The target is a STAS domain-containing protein from Methanosphaera.

Target sequence: MVKELEVVNIIPRILSIGEIAKELFKEINKISDNEIILNFKGVEYMCVSFAQEYGHQKKLSKKKITETNISKENENLLNLSKNLYIY

Starting nanobody, numbered sequentially along the chain: QVQLQESGGGLVQAGGSLRLSCAASGSVDRIYETGWYRQAPGKLRELVAAISPDGITAYADSVKGRFTISRDNAKNTVYLQMNSLKAEDTAVYYCNAAVRRGGELPEYWGQGTQVTVSS

Here is the predicted structure of the unmutated complex.
Amino acid sequence: MVKELEVVNIIPRILSIGEIAKELFKEINKISDNEIILNFKGVEYMCVSFAQEYGHQKKLSKKKITETNISKENENLLNLSKNLYIY
Amino acid sequence: QVQLQESGGGLVQAGGSLRLSCAASGSVDRIYETGWYRQAPGKLRELVAAISPDGITAYADSVKGRFTISRDNAKNTVYLQMNSLKAEDTAVYYCNAAVRRGGELPEYWGQGTQVTVSS
Repeated sequence: MVKELEVVNIIPRILSIGEIAKELFKEINKISDNEIILNFKGVEYMCVSFAQEYGHQKKLSKKKITETNISKENENLLNLSKNLYIY
Repeated sequence: QVQLQESGGGLVQAGGSLRLSCAASGSVDRIYETGWYRQAPGKLRELVAAISPDGITAYADSVKGRFTISRDNAKNTVYLQMNSLKAEDTAVYYCNAAVRRGGELPEYWGQGTQVTVSS
């Protein structure tokens, strides 16, 4: 089953630090659905520190996670951040 | 391979101003994002201001209208102009830079500079 979550209903609209990404995934882990759609509508800014921890948490998750309504700049940042996971 | 050097911290009276500088050296070919974070004792490190490669800025709500981030790409330097300082601005301020290297975006942090606002 698929569940859609609006990110700004869970965490702040300025995605500033890795702890915020950890909080997001704590909420995701409470959901029984195996596929999650994260809707980034309303996100104002994504910092590199958030993006790197987001990538780390996404890699650790057993759920299928898809992002929607993400700006091209933030999508590029998430793609760059996938390669920096290890630490 | 990238070193960040903060300067401009110190002791200042409430209502005063400081300008922090962060100079990047070493293999600084392609700075992507840079910004300022701060940490007071017993608190989590928080974003103060960030500036993207295209010059888009974000500020913590607690500093909007008082602080201004800018960058000088020719000097690989980022600045934080802090006006109307308050006691709650007292913290160690860290600059941060993300540098693009191929398919990677490693982050670097400065050692921090103390800002103390007295009444």

All structures and binding outcomes described here were computed, not measured.

The binder bearing histidine in place of Ala50 and phenylalanine in place of Ile56 was predicted to stick to the target less well than the starting design, the initial reference. In CDR2, Ala50 had rested against the target's Tyr45, while Ile56 only grazed Tyr45 and Glu73. The mutant could not be placed reliably, so crowding by the new rings is only a guess.

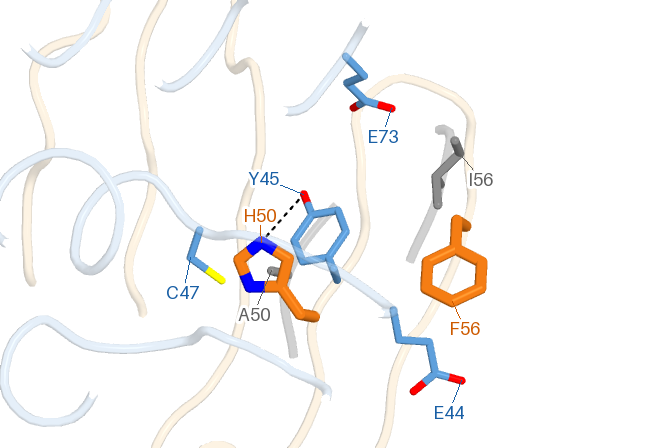
Histidine in place of Ala50 and phenylalanine in place of Ile56 near target Tyr45 and Glu73, with old side chains gray, new ones orange and target residues blue. In every panel, a dashed line is a polar contact in that particular model; the text follows the consensus of the predictions, so the two can differ.

With serine in place of Ala50 and proline in place of Leu105, the modelled association was disfavored relative to the reference. Leu105, in CDR3, had packed against the target's Val48 and Leu80 and hydrogen-bonded through its backbone to Gln52. No dependable complex emerged. Proline restricts a loop and lacks a backbone NH, but the more polar residue at 50 may also have mattered.

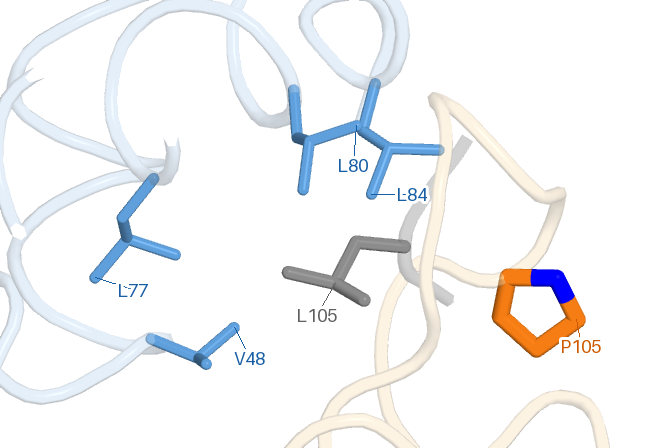
Proline in place of Leu105, laid onto the earlier pose near target Val48, Leu77, Leu80 and Leu84.

Judged against the reference, glycine in place of Ala58 and glutamine in place of Gly103 conferred improved predicted binding. Position 58 loosened its contact with the target's Tyr45, and position 103 traded a backbone hydrogen bond to Asn83 for glancing contacts. Those changes hardly explain a gain, but binder Asp54 now packed against and hydrogen-bonded to target Glu73, suggesting that CDR2 had settled differently. This mutant became the reference.

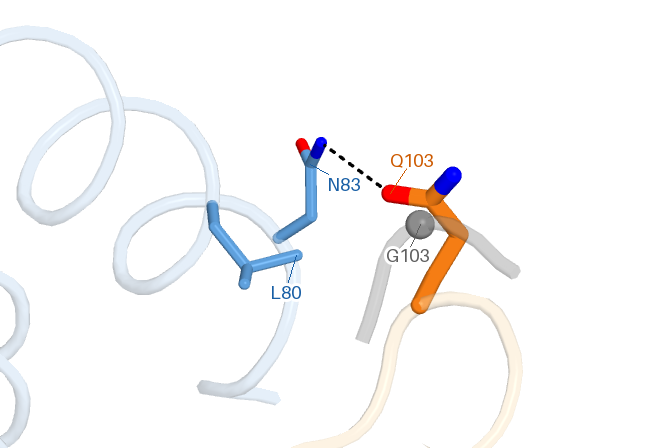
Glutamine in place of Gly103, with target Leu80 and Asn83.

The mutant with phenylalanine in place of Tyr32, aspartate in place of Pro53 and glycine in place of Leu105 was predicted to be a far weaker binder than the reference. Tyr32, in CDR1, and Leu105 had together covered the target's hydrophobic Val48, Leu77, Leu80 and Leu84. No trustworthy pose was found. Glycine removed part of that cover and aspartate put negative charge near target Glu73, either of which could have been costly.

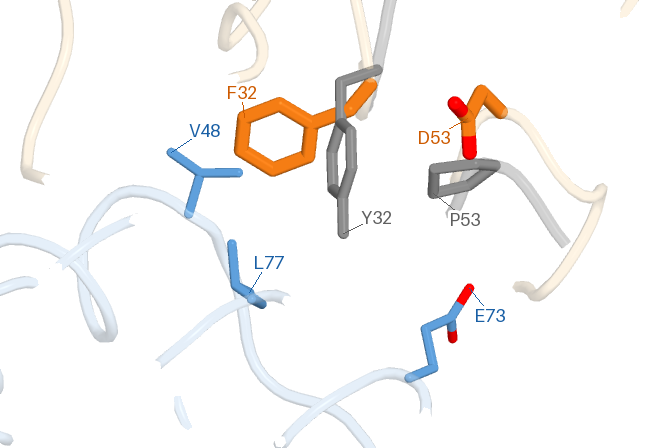
Phenylalanine in place of Tyr32 and aspartate in place of Pro53, laid onto the earlier pose near target Val48, Glu73 and Leu77.

Asparagine in place of Ser52, together with glycine in place of Gln103, sharply decreased the computed affinity. Ser52 had packed against the target's Tyr45 and hydrogen-bonded to both Tyr45 and Glu73, whereas Gln103 made only light contacts. The mutant's placement was too uncertain to show which replacement was responsible.

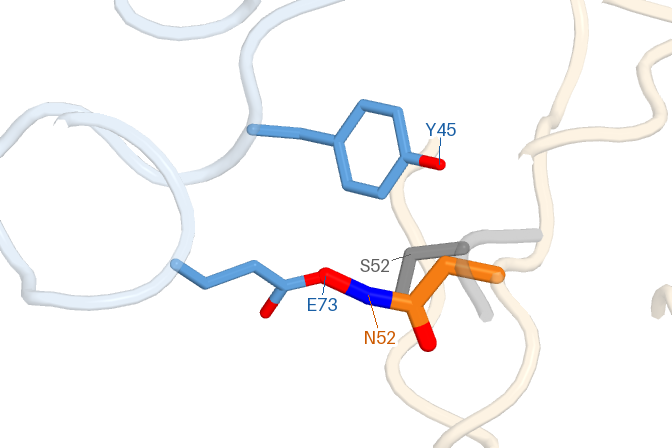
Asparagine in place of Ser52, with target Tyr45 and Glu73.

When tyrosine was put in place of Asp54 and threonine in place of Ile56, predicted binding went up. Asp54 had held a negative charge close to the target's Glu73; tyrosine kept the packing without that repulsion, although a backbone hydrogen bond was lost. Thr56 packed against target Tyr45 and hydrogen-bonded to Glu73, both of which isoleucine had merely brushed. Neutral polar groups thus seemed to suit this acidic spot, and both replacements were carried forward.

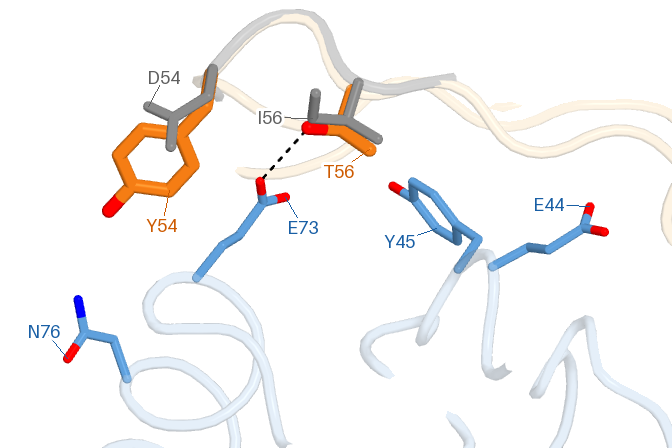
Tyrosine in place of Asp54 and threonine in place of Ile56, with target Tyr45, Glu73 and Asn76.

The binder bearing asparagine in place of Ser52, tyrosine in place of Arg100 and phenylalanine in place of Leu105 was predicted to stick better than the reference. Asn52 still lay against the target's Tyr45, though without serine's hydrogen bonds, and Tyr100 took over the packing on Leu80. Phe105 kept target Val48 and Leu84, gave up Leu80, and reached Leu77 and Gln52, bonding to the latter through its backbone. The rings plausibly suited this leucine-rich surface, and asparagine was evidently acceptable in this setting. All three replacements entered the reference.

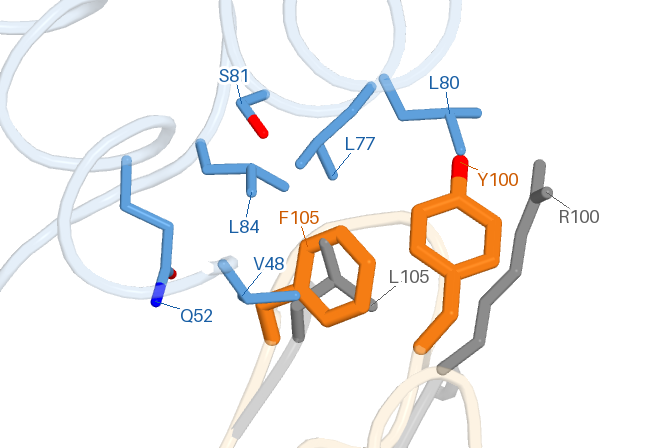
Phenylalanine in place of Leu105 and tyrosine in place of Arg100, with target Val48, Gln52, Leu77, Leu80 and Leu84.

For the binder carrying glutamate in place of Tyr32 and tryptophan in place of Tyr100, the computed association was strongly disfavored relative to the reference. Trp100 still packed against the target's Leu80, but Glu32 barely reached the hydrophobic patch where tyrosine had covered Val48 and Leu77. Binder Asn52 also slipped off target Tyr45. Exchanging a ring for a charge beside nonpolar residues was the likelier cause, though it was not tested alone.

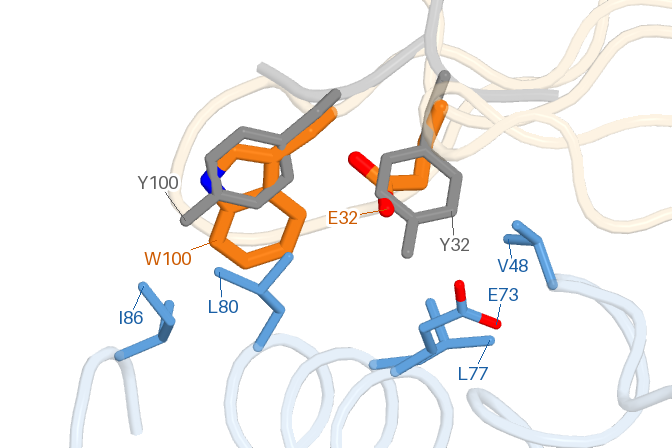
Glutamate in place of Tyr32 and tryptophan in place of Tyr100, with target Val48, Leu77 and Leu80.

Compared with the reference, arginine in place of Glu104 and histidine in place of Glu107 conferred improved modelled binding. Arg104 stayed at the margin, skimming the target's Leu84 and Tyr85. His107 packed against target Val48 and hydrogen-bonded to Gln52, whereas glutamate had by then only grazed Ser49 and Gln52. Those new contacts offer the clearest explanation, although removing negative charge from CDR3 may have helped too. The pair was kept.

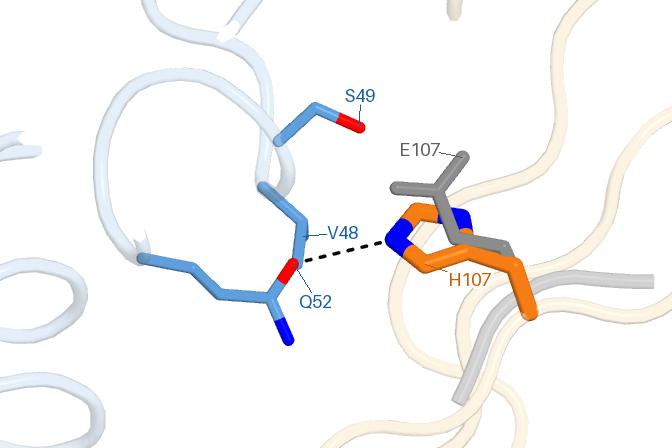
Histidine in place of Glu107, with target Val48, Ser49 and Gln52.

The mutant with phenylalanine in place of Tyr32 and glycine in place of Gln103 was a weaker predicted binder than the reference. Phe32 held on to the target's Val48 and Leu77 but lost Leu80, and glycine gave up the packing that Gln103 had developed against Tyr85. Binder Asn52 also lost a hydrogen bond it had by now formed with target Glu73. New packing by binder Arg104 and Phe105 apparently did not compensate.

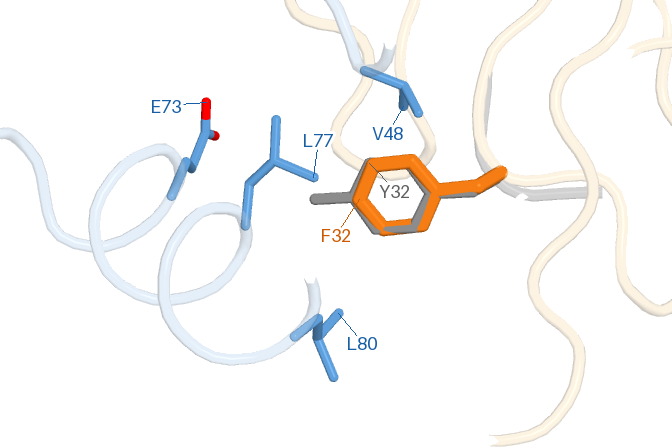
Phenylalanine in place of Tyr32, with target Val48, Glu73, Leu77 and Leu80.

Introducing phenylalanine in place of Thr56 and isoleucine in place of Tyr100 greatly decreased the predicted affinity. Phe56 packed against the target's Tyr45 and Glu73 but could not supply threonine's hydrogen bond, and binder Asn52 lost its bond to Glu73 as well. Ile100 made no lasting contact, and binder Tyr32 also left target Leu80, although Phe105 picked it up. Both the polar and the hydrophobic parts of the interface seem to have suffered.

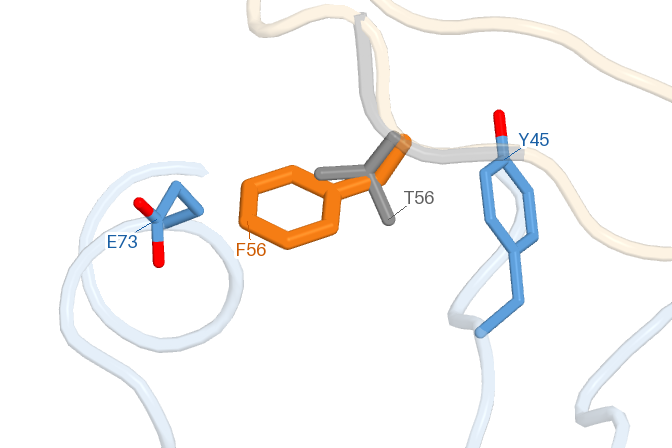
Phenylalanine in place of Thr56, with target Tyr45 and Glu73.

With tyrosine in place of Thr57 and asparagine in place of Arg104, computed binding went down steeply. Thr57 had only brushed the target's Tyr45, and Arg104 its Leu84 and Tyr85. The mutant yielded no reliable pose, and such light contacts do not explain so large a loss.

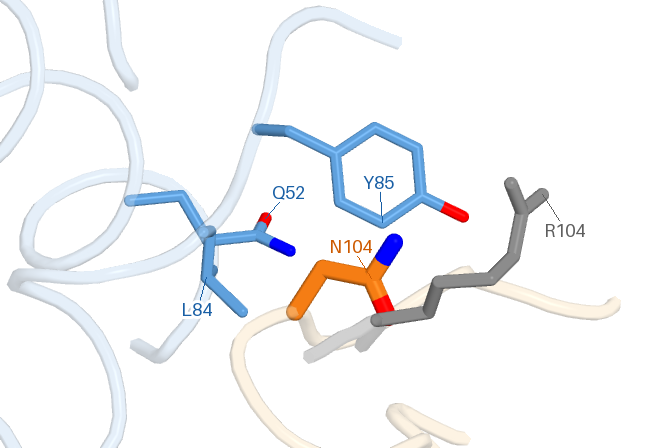
Asparagine in place of Arg104, laid onto the earlier pose near target Gln52, Leu84 and Tyr85.

The binder bearing serine in place of Asp29, phenylalanine in place of Tyr32 and glycine in place of Gln103 was expected to stick less well than the reference. Position 29 made no steady contact in either form. Once again Phe32 lost the target's Leu80 and Gly103 lost Tyr85. Binder Phe105 gained Leu80 but dropped its backbone hydrogen bond to target Gln52.

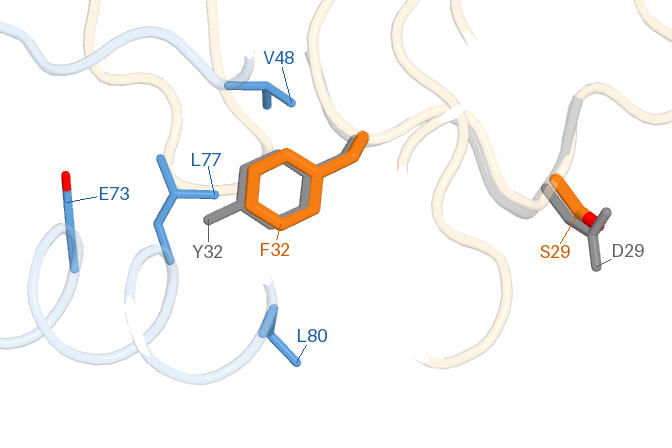
Phenylalanine in place of Tyr32 and serine in place of Asp29, with target Val48, Leu77 and Leu80.

For the binder carrying isoleucine in place of Pro53 and glycine in place of Gln103, the predicted association was about on par with the reference, which was retained. Neither residue at 53 engaged the target steadily. Packing against target Tyr85 disappeared, while binder Thr56 gained packing on Glu73 and Phe105 on Leu80. Gln103 therefore looked dispensable here, which points toward Phe32 as the liability in the mutants that combined it with Gly103, unless Ile53 masked a loss.

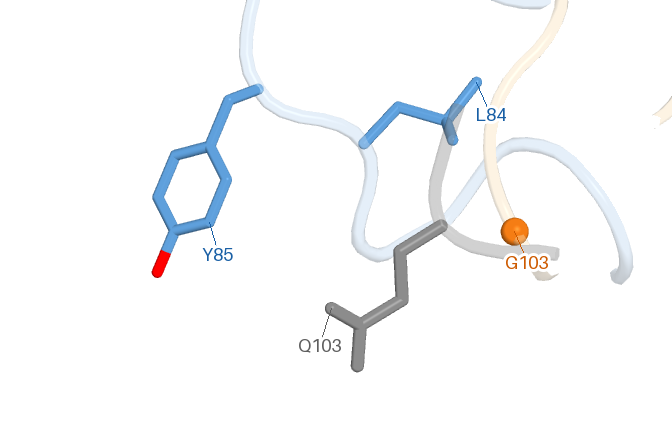
Glycine in place of Gln103, with target Leu84 and Tyr85.

Judged against the reference, leucine in place of Ala50 and serine in place of Thr57 conferred greatly diminished predicted binding. Leu50 still met the target's Tyr45, and Ser57 remained peripheral. However, the binder's framework residue Leu47 came away from target Ser16 and Cys47, and binder Thr56 from Tyr45. The larger leucine may have propped the surfaces apart, in keeping with the poor showing of every mutant that enlarged Ala50.

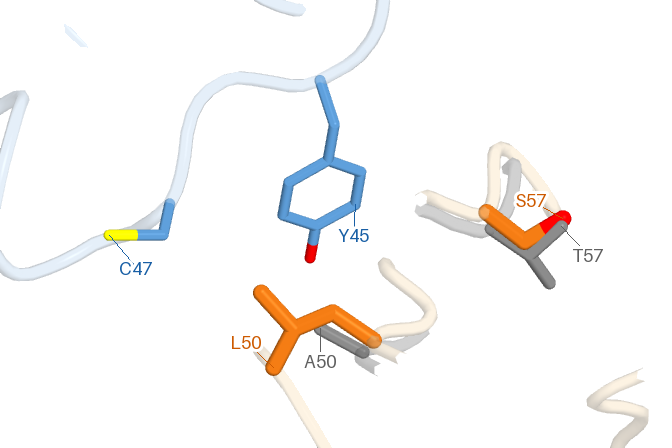
Leucine in place of Ala50 and serine in place of Thr57, with target Tyr45 and Cys47.

The mutant with phenylalanine in place of Glu33 and asparagine in place of Tyr54 was modelled as a much weaker binder than the reference. Glu33 had nestled against the target's Tyr45, Cys47 and Val48, hydrogen-bonding to Tyr45 and the Val48 backbone. Tyr54 had packed against target Glu73 and bonded to Asn76. No credible complex was obtained. Phenylalanine cannot reproduce glutamate's hydrogen bonds, though the shorter residue at 54 may share the blame.

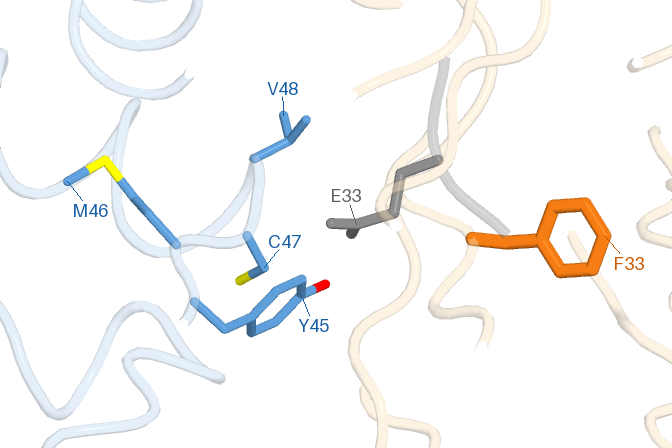
Phenylalanine in place of Glu33, with target Tyr45, Met46, Cys47 and Val48.

Restoring alanine in place of Gly58 and arginine in place of Tyr100 decreased the computed affinity by a wide margin. Ala58 packed against the target's Ile14 and Tyr45, and Arg100 kept Leu80. Binder Asp61 gained a salt bridge to target Arg13, but binder Lys64 approached that same positive charge. Meanwhile the binder's Tyr32, Leu47 and Phe105 lost target Leu80, Cys47 and Leu77, respectively, though Phe105 acquired Leu80. The binder apparently shifted, so added local contact did not mean a better overall fit.

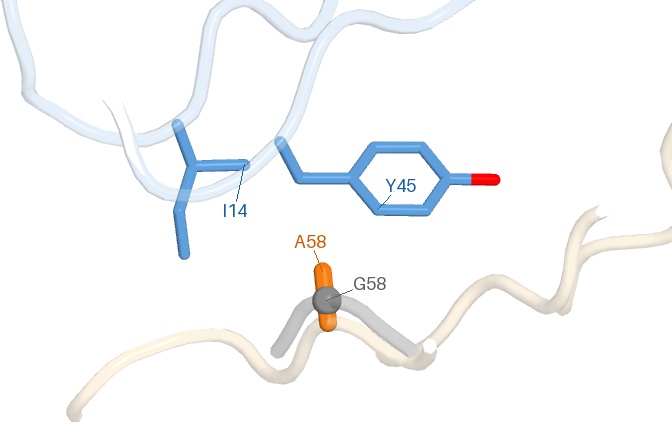
Alanine in place of Gly58, with target Ile14 and Tyr45.

When serine was put in place of Tyr32 and leucine in place of Tyr54, predicted binding fell a long way. The mutant could not be positioned with confidence. Serine was probably too small to span the target's Val48, Leu77 and Leu80, and leucine had no hydroxyl to offer Asn76, but their effects could not be separated.

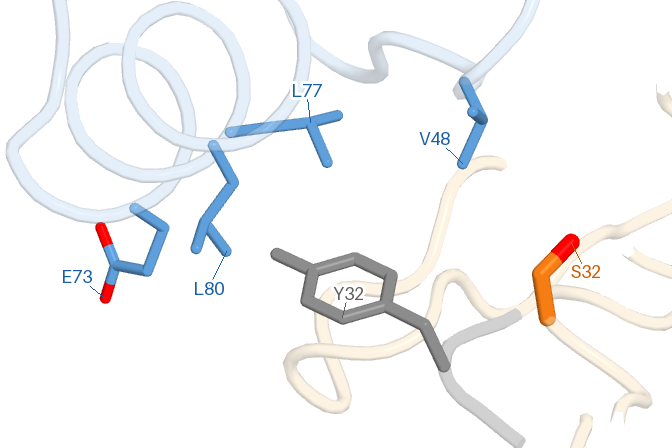
Serine in place of Tyr32, with target Val48, Glu73, Leu77 and Leu80.

The best design overall was the reference established by the replacements at 104 and 107. It carried Asn52, Tyr54, Thr56, Gly58, Tyr100, Gln103, Arg104, Phe105 and His107, and was predicted to bind far better than the starting nanobody, with a confidently modelled interface.

Final sequence: QVQLQESGGGLVQAGGSLRLSCAASGSVDRIYETGWYRQAPGKLRELVAAINPYGTTGYADSVKGRFTISRDNAKNTVYLQMNSLKAEDTAVYYCNAAVYRGQRFPHYWGQGTQVTVSS

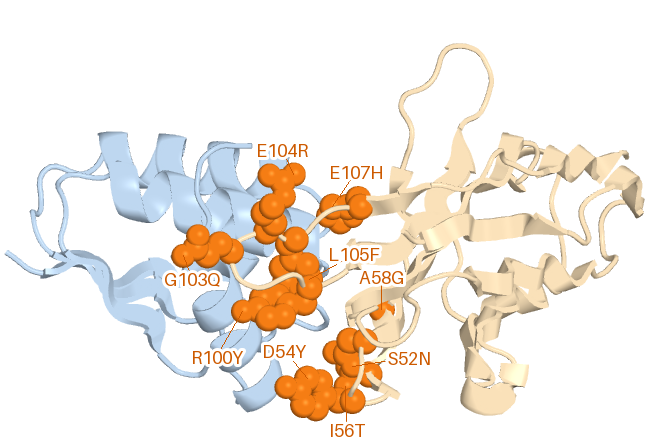
The whole final complex, with the target pale blue, the binder pale orange and side chains that differ from the start shown as orange spheres.

The predictions favor aromatic cover for the target's helical patch of Val48, Leu77, Leu80 and Leu84, supplied by binder Tyr32, Tyr100 and Phe105, with His107 alongside bonding to target Gln52. Around the target's Tyr45 and Val48 they favor a close fit, with binder Glu33 providing hydrogen bonds, Ala50 and Gly58 staying small, and Leu47 resting on target Ser16 and Cys47. Near the target's Glu73 and Asn76 they favor neutral hydrogen-bonding side chains, as in binder Asn52, Tyr54 and Thr56.

The predictions disfavor replacing binder Tyr32, even with phenylalanine, as well as losing Glu33 or Tyr100, adding bulk at 50, and putting phenylalanine at 56, glycine or proline at 105, or acidic residues near target Glu73. Because every mutant combined replacements, these preferences are inferences, best supported where different combinations pointed the same way.